Interviewer: The target is a RiboL-PSP-HEPN domain-containing protein from Gammaproteobacteria.

Target sequence: MSHKVQIYPHNDLFNLAYYQLGVINKKVQDGIEDAVGLDCMSCLISLAFTTEALVNFIGKKRVQRWKERDFYKSKMEKVCAQAGVAFSKHTEPYKTLWELKELRDSIAHGKPVELQTEIKDRDELRKAMECEWDKKLVPDYVNSAYDQVKEFERLLFENCKISVGETITSAVLLPK

Starting binder: MIKKIDVYDYGNSLEIIAYDEDGEETIYIFRNALQAREEGYLYNSDGELVEFDSSEEFIEFFKKYVIEEEEKR

Backbone model:
């Protein structure tokens, strides 16, 4: 009896991000604002992890002497070179991919902030509570980020000749 | 040589059973299908983008993939 199991984190994470985006877009369609910011944060975190998982997947499959624990920028540059393209933090899709990495790092390493200030009304108090990432917790940004990660995946899979058998979490049970 | 293929569609996963001439079963399980099903494309065995407009075409894509894999054995 023979088994083959292939678990691809980029596939699992991207499928999760897709599902989360569906929740966001359904709420927007229905005029529901409840917890949309939390849904957006969850989806953006999933997209950031998807991006790194894609980089590590291509690196392991196509880049000689791949070092998974290398710096993120170095890994991205090597994977892009393998795909015949140049990485630049200033052009899409890489601009958004970099923003996702920075958002994830900001969330993961954010320090508690305690403020004591002269607040005159509720609007000033509400504004004082905003964080840098709060500006990105909106459906339009999340949809755009999803599209950019998808474009990055497409670019990598086409240029590196990745087949469905190399990219989908799957299992095969062979006969005896 | 494949004599029969059964498909069990669970939405986010597919199970495909290929039966050879002797009735021996090879079972394929594919997970995380929701994204691909709704977006209407996947990459085939050659890494080329393949579009489909229906759940039937989506299932046929995986049946073709299974047939190709069984022919390699």
């Amino acid at each position: 009896m023979s088994h083959k199991v292939q678990i691809y984190p980029h596939n699992d994470l991207f499928n999760l991000a897709y599902y989360q985006l569906g929740v966001i877009n359904k709420k927007v369609q229905d005029g529901i604002e409840d917890a949309v910011g939390l849904d957006c944060m969850s989806c953006l975190i999933s997209l950031a992890f998807t991006t790194e998982a894609l980089v590590n997947f291509i690196g392991k499959k196509r880049v000689q002497r791949w070092k998974e624990r290398d710096f993120y920028k170095s890994k991205m540059e090597k994977v892009c070179a393998q795909a015949g393209v140049a990485f630049s933090k200033h052009t899409e899709p890489y601009k958004t991919l970099w923003e996702l990495k920075e958002l994830r790092d900001s969330i993961a390493h954010g320090k508690p902030v305690e403020l004591q200030t002269e607040i005159k009304d509720r609007d000033e108090l509400r504004k004082a509570m905003e964080c840098e990432w709060d500006k990105k917790l909106v459906p339009d940004y999340v949809n755009s980020a999803y599209d950019q990660v998808k474009e990055f995946e497409r670019l990598l899979f086409e240029n590196c000749k990745i087949s469905v058998g190399e990219t989908i979490t799957s299992a095969v049970l062979l006969p005896k | 040589m494949i004599k029969k293929i059964d498909v069990y569609d669970y939405g986010n996963s597919l199970e495909i059973i290929a039966y050879d001439e002797d009735g021996e079963e090879t079972i394929y399980i594919f997970r995380n299908a929701l994204q691909a099903r709704e977006e209407g494309y996947l990459y085939n065995s050659d890494g080329e983008l393949v579009e489909f407009d229906s759940s039937e075409e989506f299932i046929e894509f995986f049946k073709k993939y299974v047939i190709e894999e069984e022919e390699k054995r």

Designer: All structures and binding effects here are computed predictions, not measurements.

Interviewer: What does Tyr43Ile do to the binder?

Designer: Computed binding stays about the same, so the starting design remains the current lead. Isoleucine trades contact with the target's Glu158 for Ile162, but still touches Phe157 and keeps the backbone hydrogen bond to Val164. The aromatic ring seems dispensable at this stage.

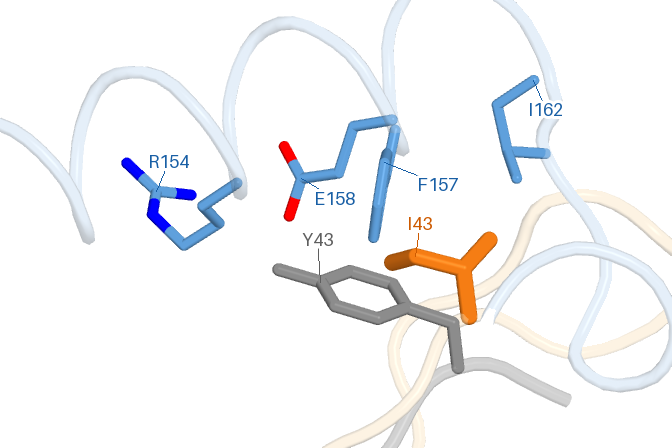
Tyr43Ile, old side chain gray and new orange, with target Arg154, Phe157, Glu158 and Ile162 in blue. Each close-up shows one of several predicted models, with close polar atoms joined by dashes; the text follows the consensus of the predictions, so the two can differ.

Interviewer: And Asn32His/Tyr41Phe/Arg73Thr?

Designer: It ranks worse. Asn32, in a binder loop, had hydrogen-bonded to the target's Asn11, Asp12 and Asn15, while Tyr41 lay against target Lys150 and Arg73 against Leu174. The variant cannot be placed reliably, so no single change can be blamed.

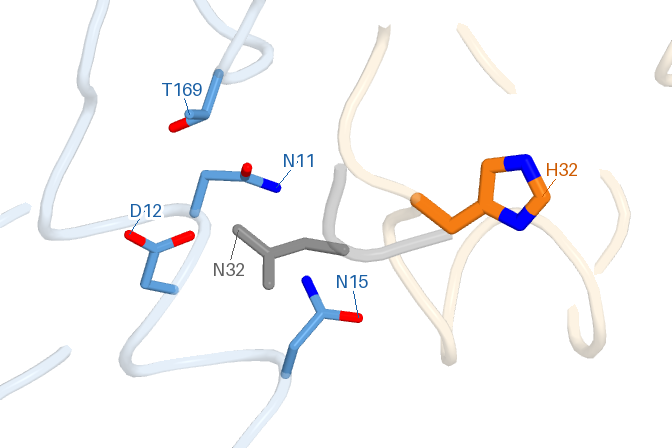
Asn32His with target Asn11, Asp12, Asn15 and Thr169.

Interviewer: What about Glu24Tyr/Glu25Tyr?

Designer: The calculation disfavors it. On the binder's third strand, Glu24 had rested on target Pro175, and Glu25 only grazed the target. The new binding geometry is too uncertain to explain the result.

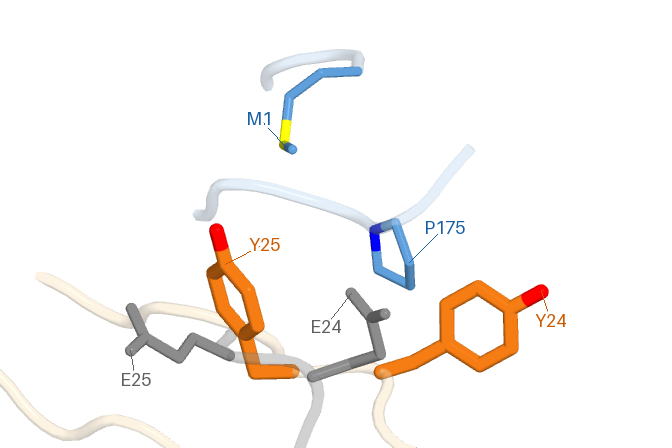
Glu24Tyr/Glu25Tyr with target Met1 and Pro175.

Interviewer: How does Leu34Ile/Tyr41Lys fare?

Designer: It ranks about level and is not kept. Position 34, in the binder's first helix, gives up packing against target Tyr18, and position 41 leaves Lys150. New backbone hydrogen bonds to target Asn15 may compensate.

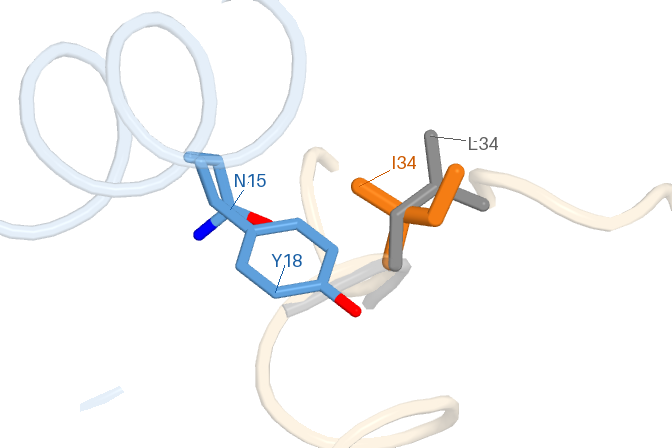
Leu34Ile with target Asn15 and Tyr18.

Interviewer: And Glu25Tyr/Glu38His?

Designer: Computed binding goes down, again without a dependable pose. The binder's Glu38 had leaned on target Tyr18. Both trials containing Glu25Tyr lose ground, but neither isolates it.

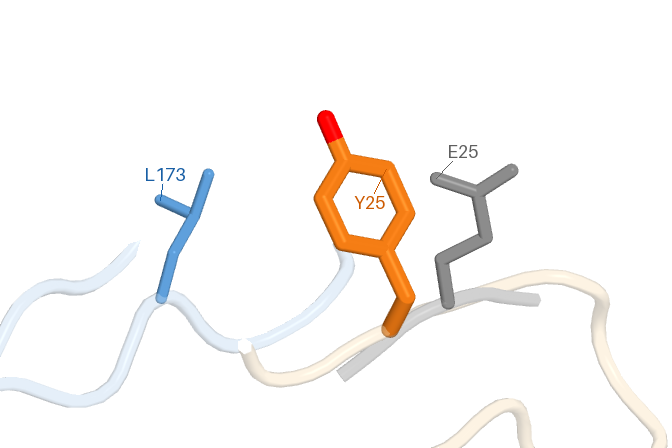
Glu25Tyr, overlaid on the earlier design's pose, with target Leu173.

Interviewer: What happens with Glu39Ile?

Designer: Predicted binding is essentially unchanged, and the current lead stands. Isoleucine loses glutamate's salt bridge to target Lys150 and hydrogen bond to Tyr146, yet still touches the lysine. Those polar bonds apparently add little net benefit here.

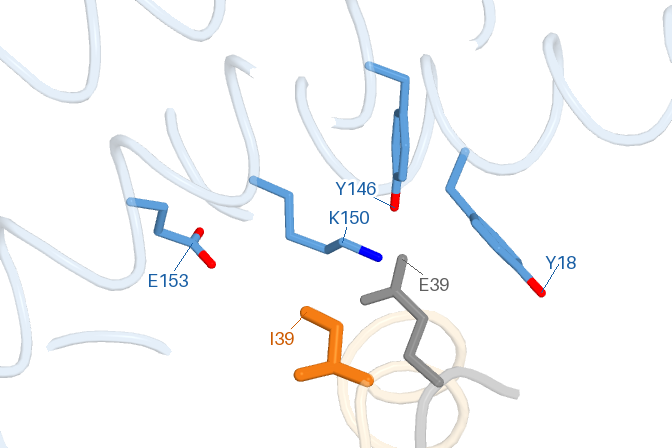
Glu39Ile with target Tyr18, Tyr146, Lys150 and Glu153.

Interviewer: What about Gln35Arg?

Designer: It is predicted to strengthen binding and becomes the current lead. Glutamine, in the first helix, lay against target Phe14 and Tyr18 and hydrogen-bonded to Tyr146. Arginine gives up that bond, keeps the packing and forms a salt bridge with target Glu153. Its long stem and charged tip probably suit aromatic rings with an acid nearby.

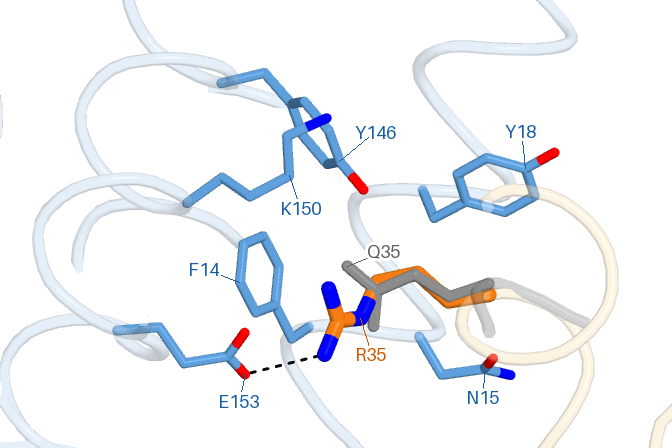
Gln35Arg with target Phe14, Asn15, Tyr18, Tyr146, Lys150 and Glu153.

Interviewer: And Asn32Gln/Arg35Leu?

Designer: That ranks far worse. Leucine still touches target Phe14 and Tyr18 but cannot pair with Glu153. The longer glutamine loses asparagine's side-chain hydrogen bonds to target Asp12 and Asn15. Either loss could matter.

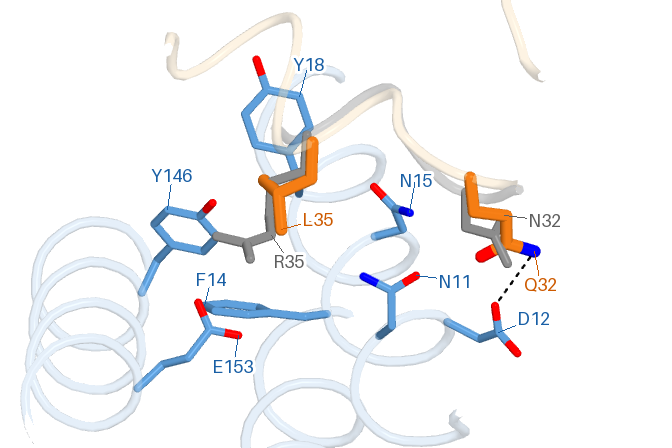
Asn32Gln/Arg35Leu with target Asn11, Asp12, Phe14, Asn15, Tyr18, Tyr146 and Glu153.

Interviewer: What comes of Ala36Phe/Ser45Asp?

Designer: The calculation favors the pair, and both carry forward. Alanine made no lasting contact, whereas phenylalanine reaches target Asn11. Asp45, in a loop, only brushes target Ser163. The binder's Tyr43 also gains a hydrogen bond to target Glu153. Filling empty space with the ring may help, though its effect is not isolated.

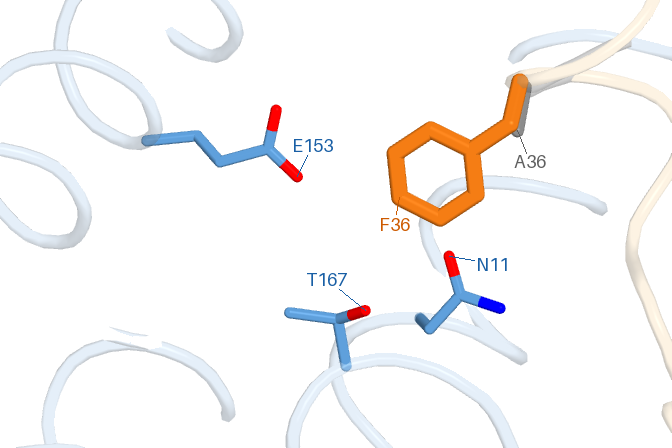
Ala36Phe with target Asn11, Glu153 and Thr167.

Interviewer: And Thr26Val/Asn32Asp/Tyr41Ser?

Designer: It is predicted to destabilize the complex. Valine adds contact with target Pro175, but aspartate puts a negative charge beside target Asp12, and serine abandons Lys150 and Glu153. Repulsion and lost contact could both contribute.

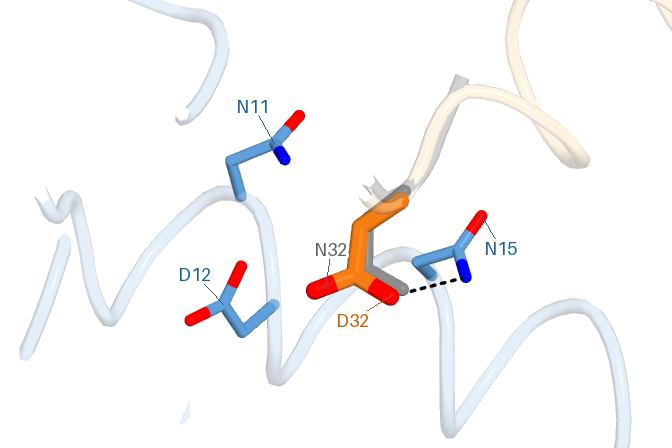
Asn32Asp with target Asn11, Asp12 and Asn15.

Interviewer: What about Thr26Val/Phe62Leu?

Designer: Computed binding goes up, making this the current lead. Valine touches target Leu174 and Pro175, where threonine touched only Leu174, plausibly a better match for this nonpolar stretch. Leu62, in the second helix, largely withdraws from target Val164 and Ile168, while the binder's Phe36 and Leu42 gain contact with Ile168. The credit belongs to the pair.

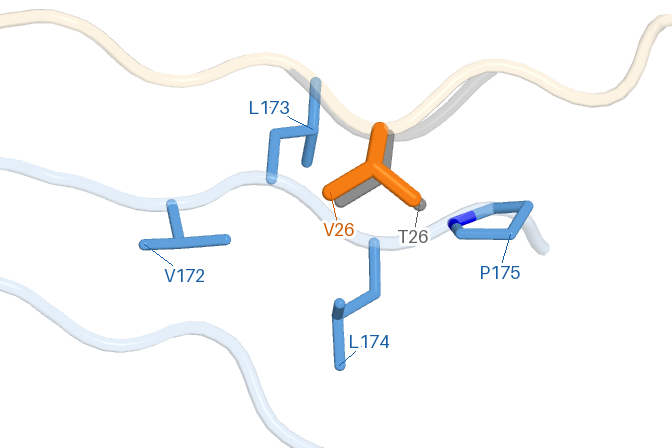
Thr26Val with target Val172, Leu173, Leu174 and Pro175.

Interviewer: How does Asn32Lys do?

Designer: It is predicted to weaken binding sharply. Lysine forms a salt bridge with target Asp12, but loses asparagine's side-chain hydrogen bond to Asn15 and backbone bond to Asn11. I infer that a compact, neutral hydrogen-bonding group matters more here than opposite charge, which fits the histidine, glutamine and aspartate variants too.

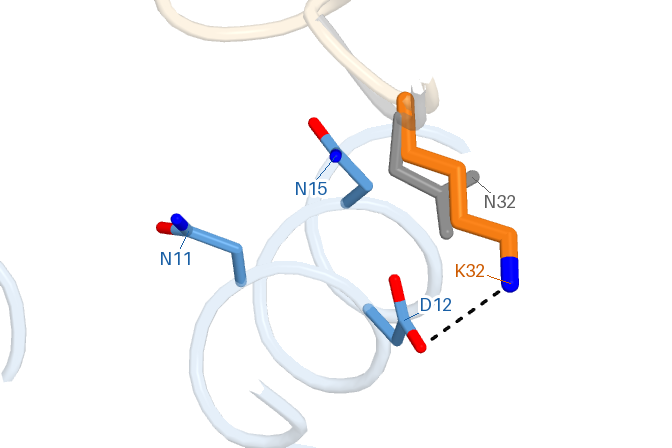
Asn32Lys with target Asn11, Asp12 and Asn15.

Interviewer: And Ile29Gln/Leu42Phe/Glu48Ala?

Designer: This set is predicted to stabilize the complex, and it becomes the current lead. Gln29 preserves the backbone bond to target Ala171, and Ala48 gives up only a faint contact with Glu158. Phe42, on the fourth strand, adds target Thr167 to leucine's contacts with Val164 and Ile168. Nearby, the binder's Asp45 and Gly47 gain hydrogen bonds to the target backbone as Tyr43 loses its own. Fuller packing or that rearrangement may be responsible.

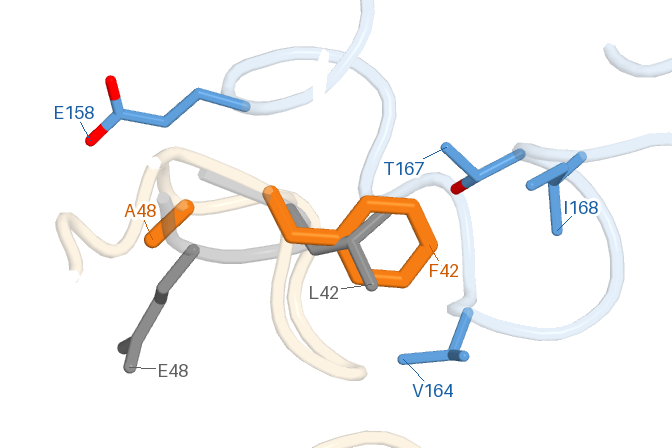
Leu42Phe/Glu48Ala with target Glu158, Val164, Thr167 and Ile168.

Interviewer: What does Leu34Tyr/Glu39Tyr do?

Designer: The calculation strongly disfavors it. Tyr34 keeps contact with target Tyr18 but loses Tyr19. Tyr39 touches only Lys150, losing the salt bridge and contacts with Tyr18 and Tyr146. Since isoleucine was tolerated earlier at each position, ring bulk is a likelier cause than lost charge alone.

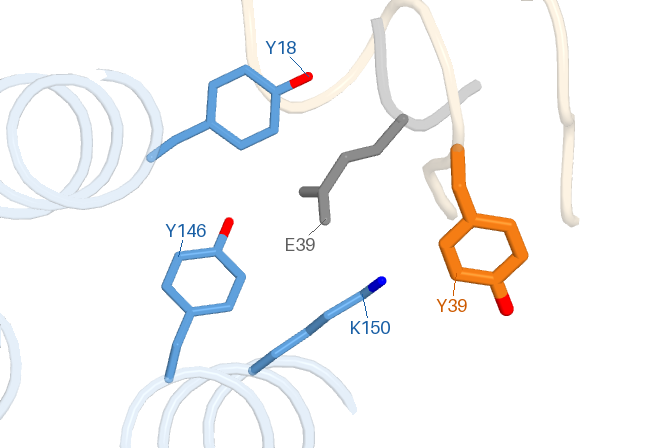
Glu39Tyr with target Tyr18, Tyr146 and Lys150.

Interviewer: And Ile27Leu/Tyr41Lys/Arg73Phe?

Designer: It ranks worse. Leu27 keeps isoleucine's packing and backbone bond with target Leu173, but positions 41 and 73 let go of Lys150 and Leu174. The binder's Phe42 also slips off target Thr167 and Ile168. Lys41 appeared earlier in a neutral trial, so it may not be the cause.

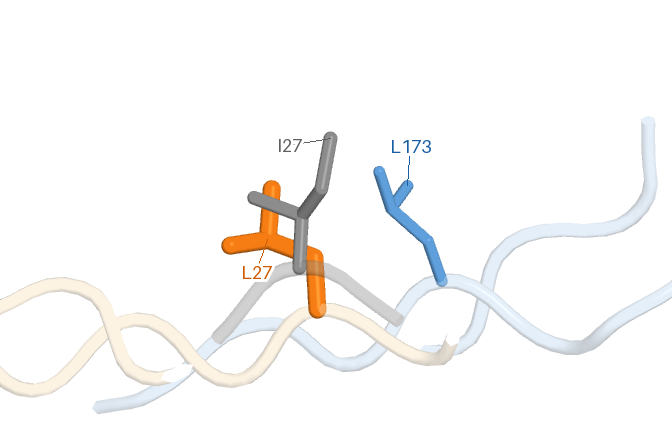
Ile27Leu with target Leu173.

Interviewer: What about Tyr28Arg/Glu38Asp?

Designer: Computed binding falls. Aspartate preserves glutamate's contacts with target Tyr18, whereas arginine only skims Val172, where tyrosine had packed. The binder's Phe36 and Phe42 lose contacts too. Weaker nonpolar packing is a plausible explanation.

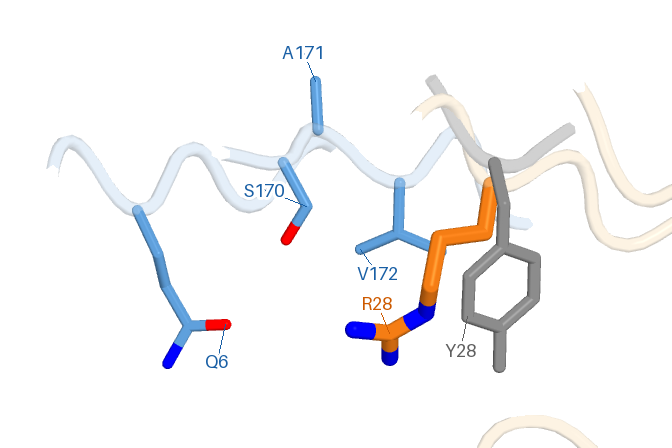
Tyr28Arg with target Gln6, Ser170, Ala171 and Val172.

Interviewer: And Ile27Val/Tyr28Asp/Glu39Gln?

Designer: It is predicted to weaken binding. Val27 loses its hold on target Leu173, and Asp28 bonds to the backbone of Ala171 instead of covering Val172. Binder positions 24 and 26 also lose their packing, suggesting that the strand pairing shifts. Gln39 retains target Tyr18 and Tyr146 but drops the Lys150 salt bridge.

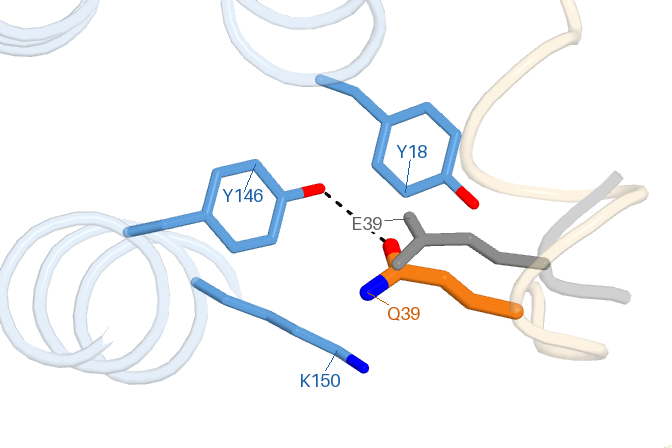
Glu39Gln with target Tyr18, Tyr146 and Lys150.

Interviewer: Which design ranks best overall?

Designer: The one carrying Thr26Val/Ile29Gln/Gln35Arg/Ala36Phe/Leu42Phe/Ser45Asp/Glu48Ala/Phe62Leu. It ranks far better than the start, with a confidently predicted interface.

Its sequence: MIKKIDVYDYGNSLEIIAYDEDGEEVIYQFRNALRFREEGYFYNDDGALVEFDSSEEFIEFLKKYVIEEEEKR

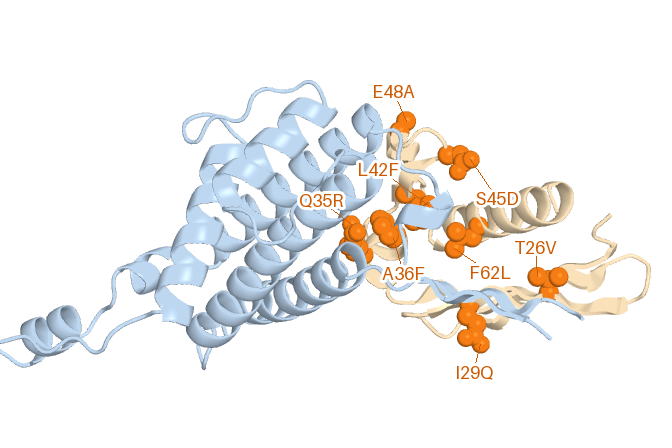
The whole final complex, target pale blue and binder pale orange, with side chains that differ from the start as orange spheres.

Interviewer: What does this target want from a binder?

Designer: The predictions favor a strand whose positions 27, 29 and 31 pair with the backbone of target Leu173, Ala171 and Thr169. Nonpolar surfaces from the binder's Val26, Ile27 and Tyr28 cover the target's Val172 to Pro175.

Against the target's helices, the clearest preferences are a small neutral amide, Asn32, beside target Asn11, Asp12 and Asn15, and a long positive side chain, Arg35, crossing Phe14 and Tyr18 to reach Glu153. Phenylalanines at binder positions 36 and 42 cover the target loop around Thr167 and Ile168, though each arrived with other changes.

The calculation argues against replacing Asn32, even to gain a salt bridge. With less certainty, it disfavors charged residues at binder position 28, tyrosine at 25, and tyrosines together at 34 and 39.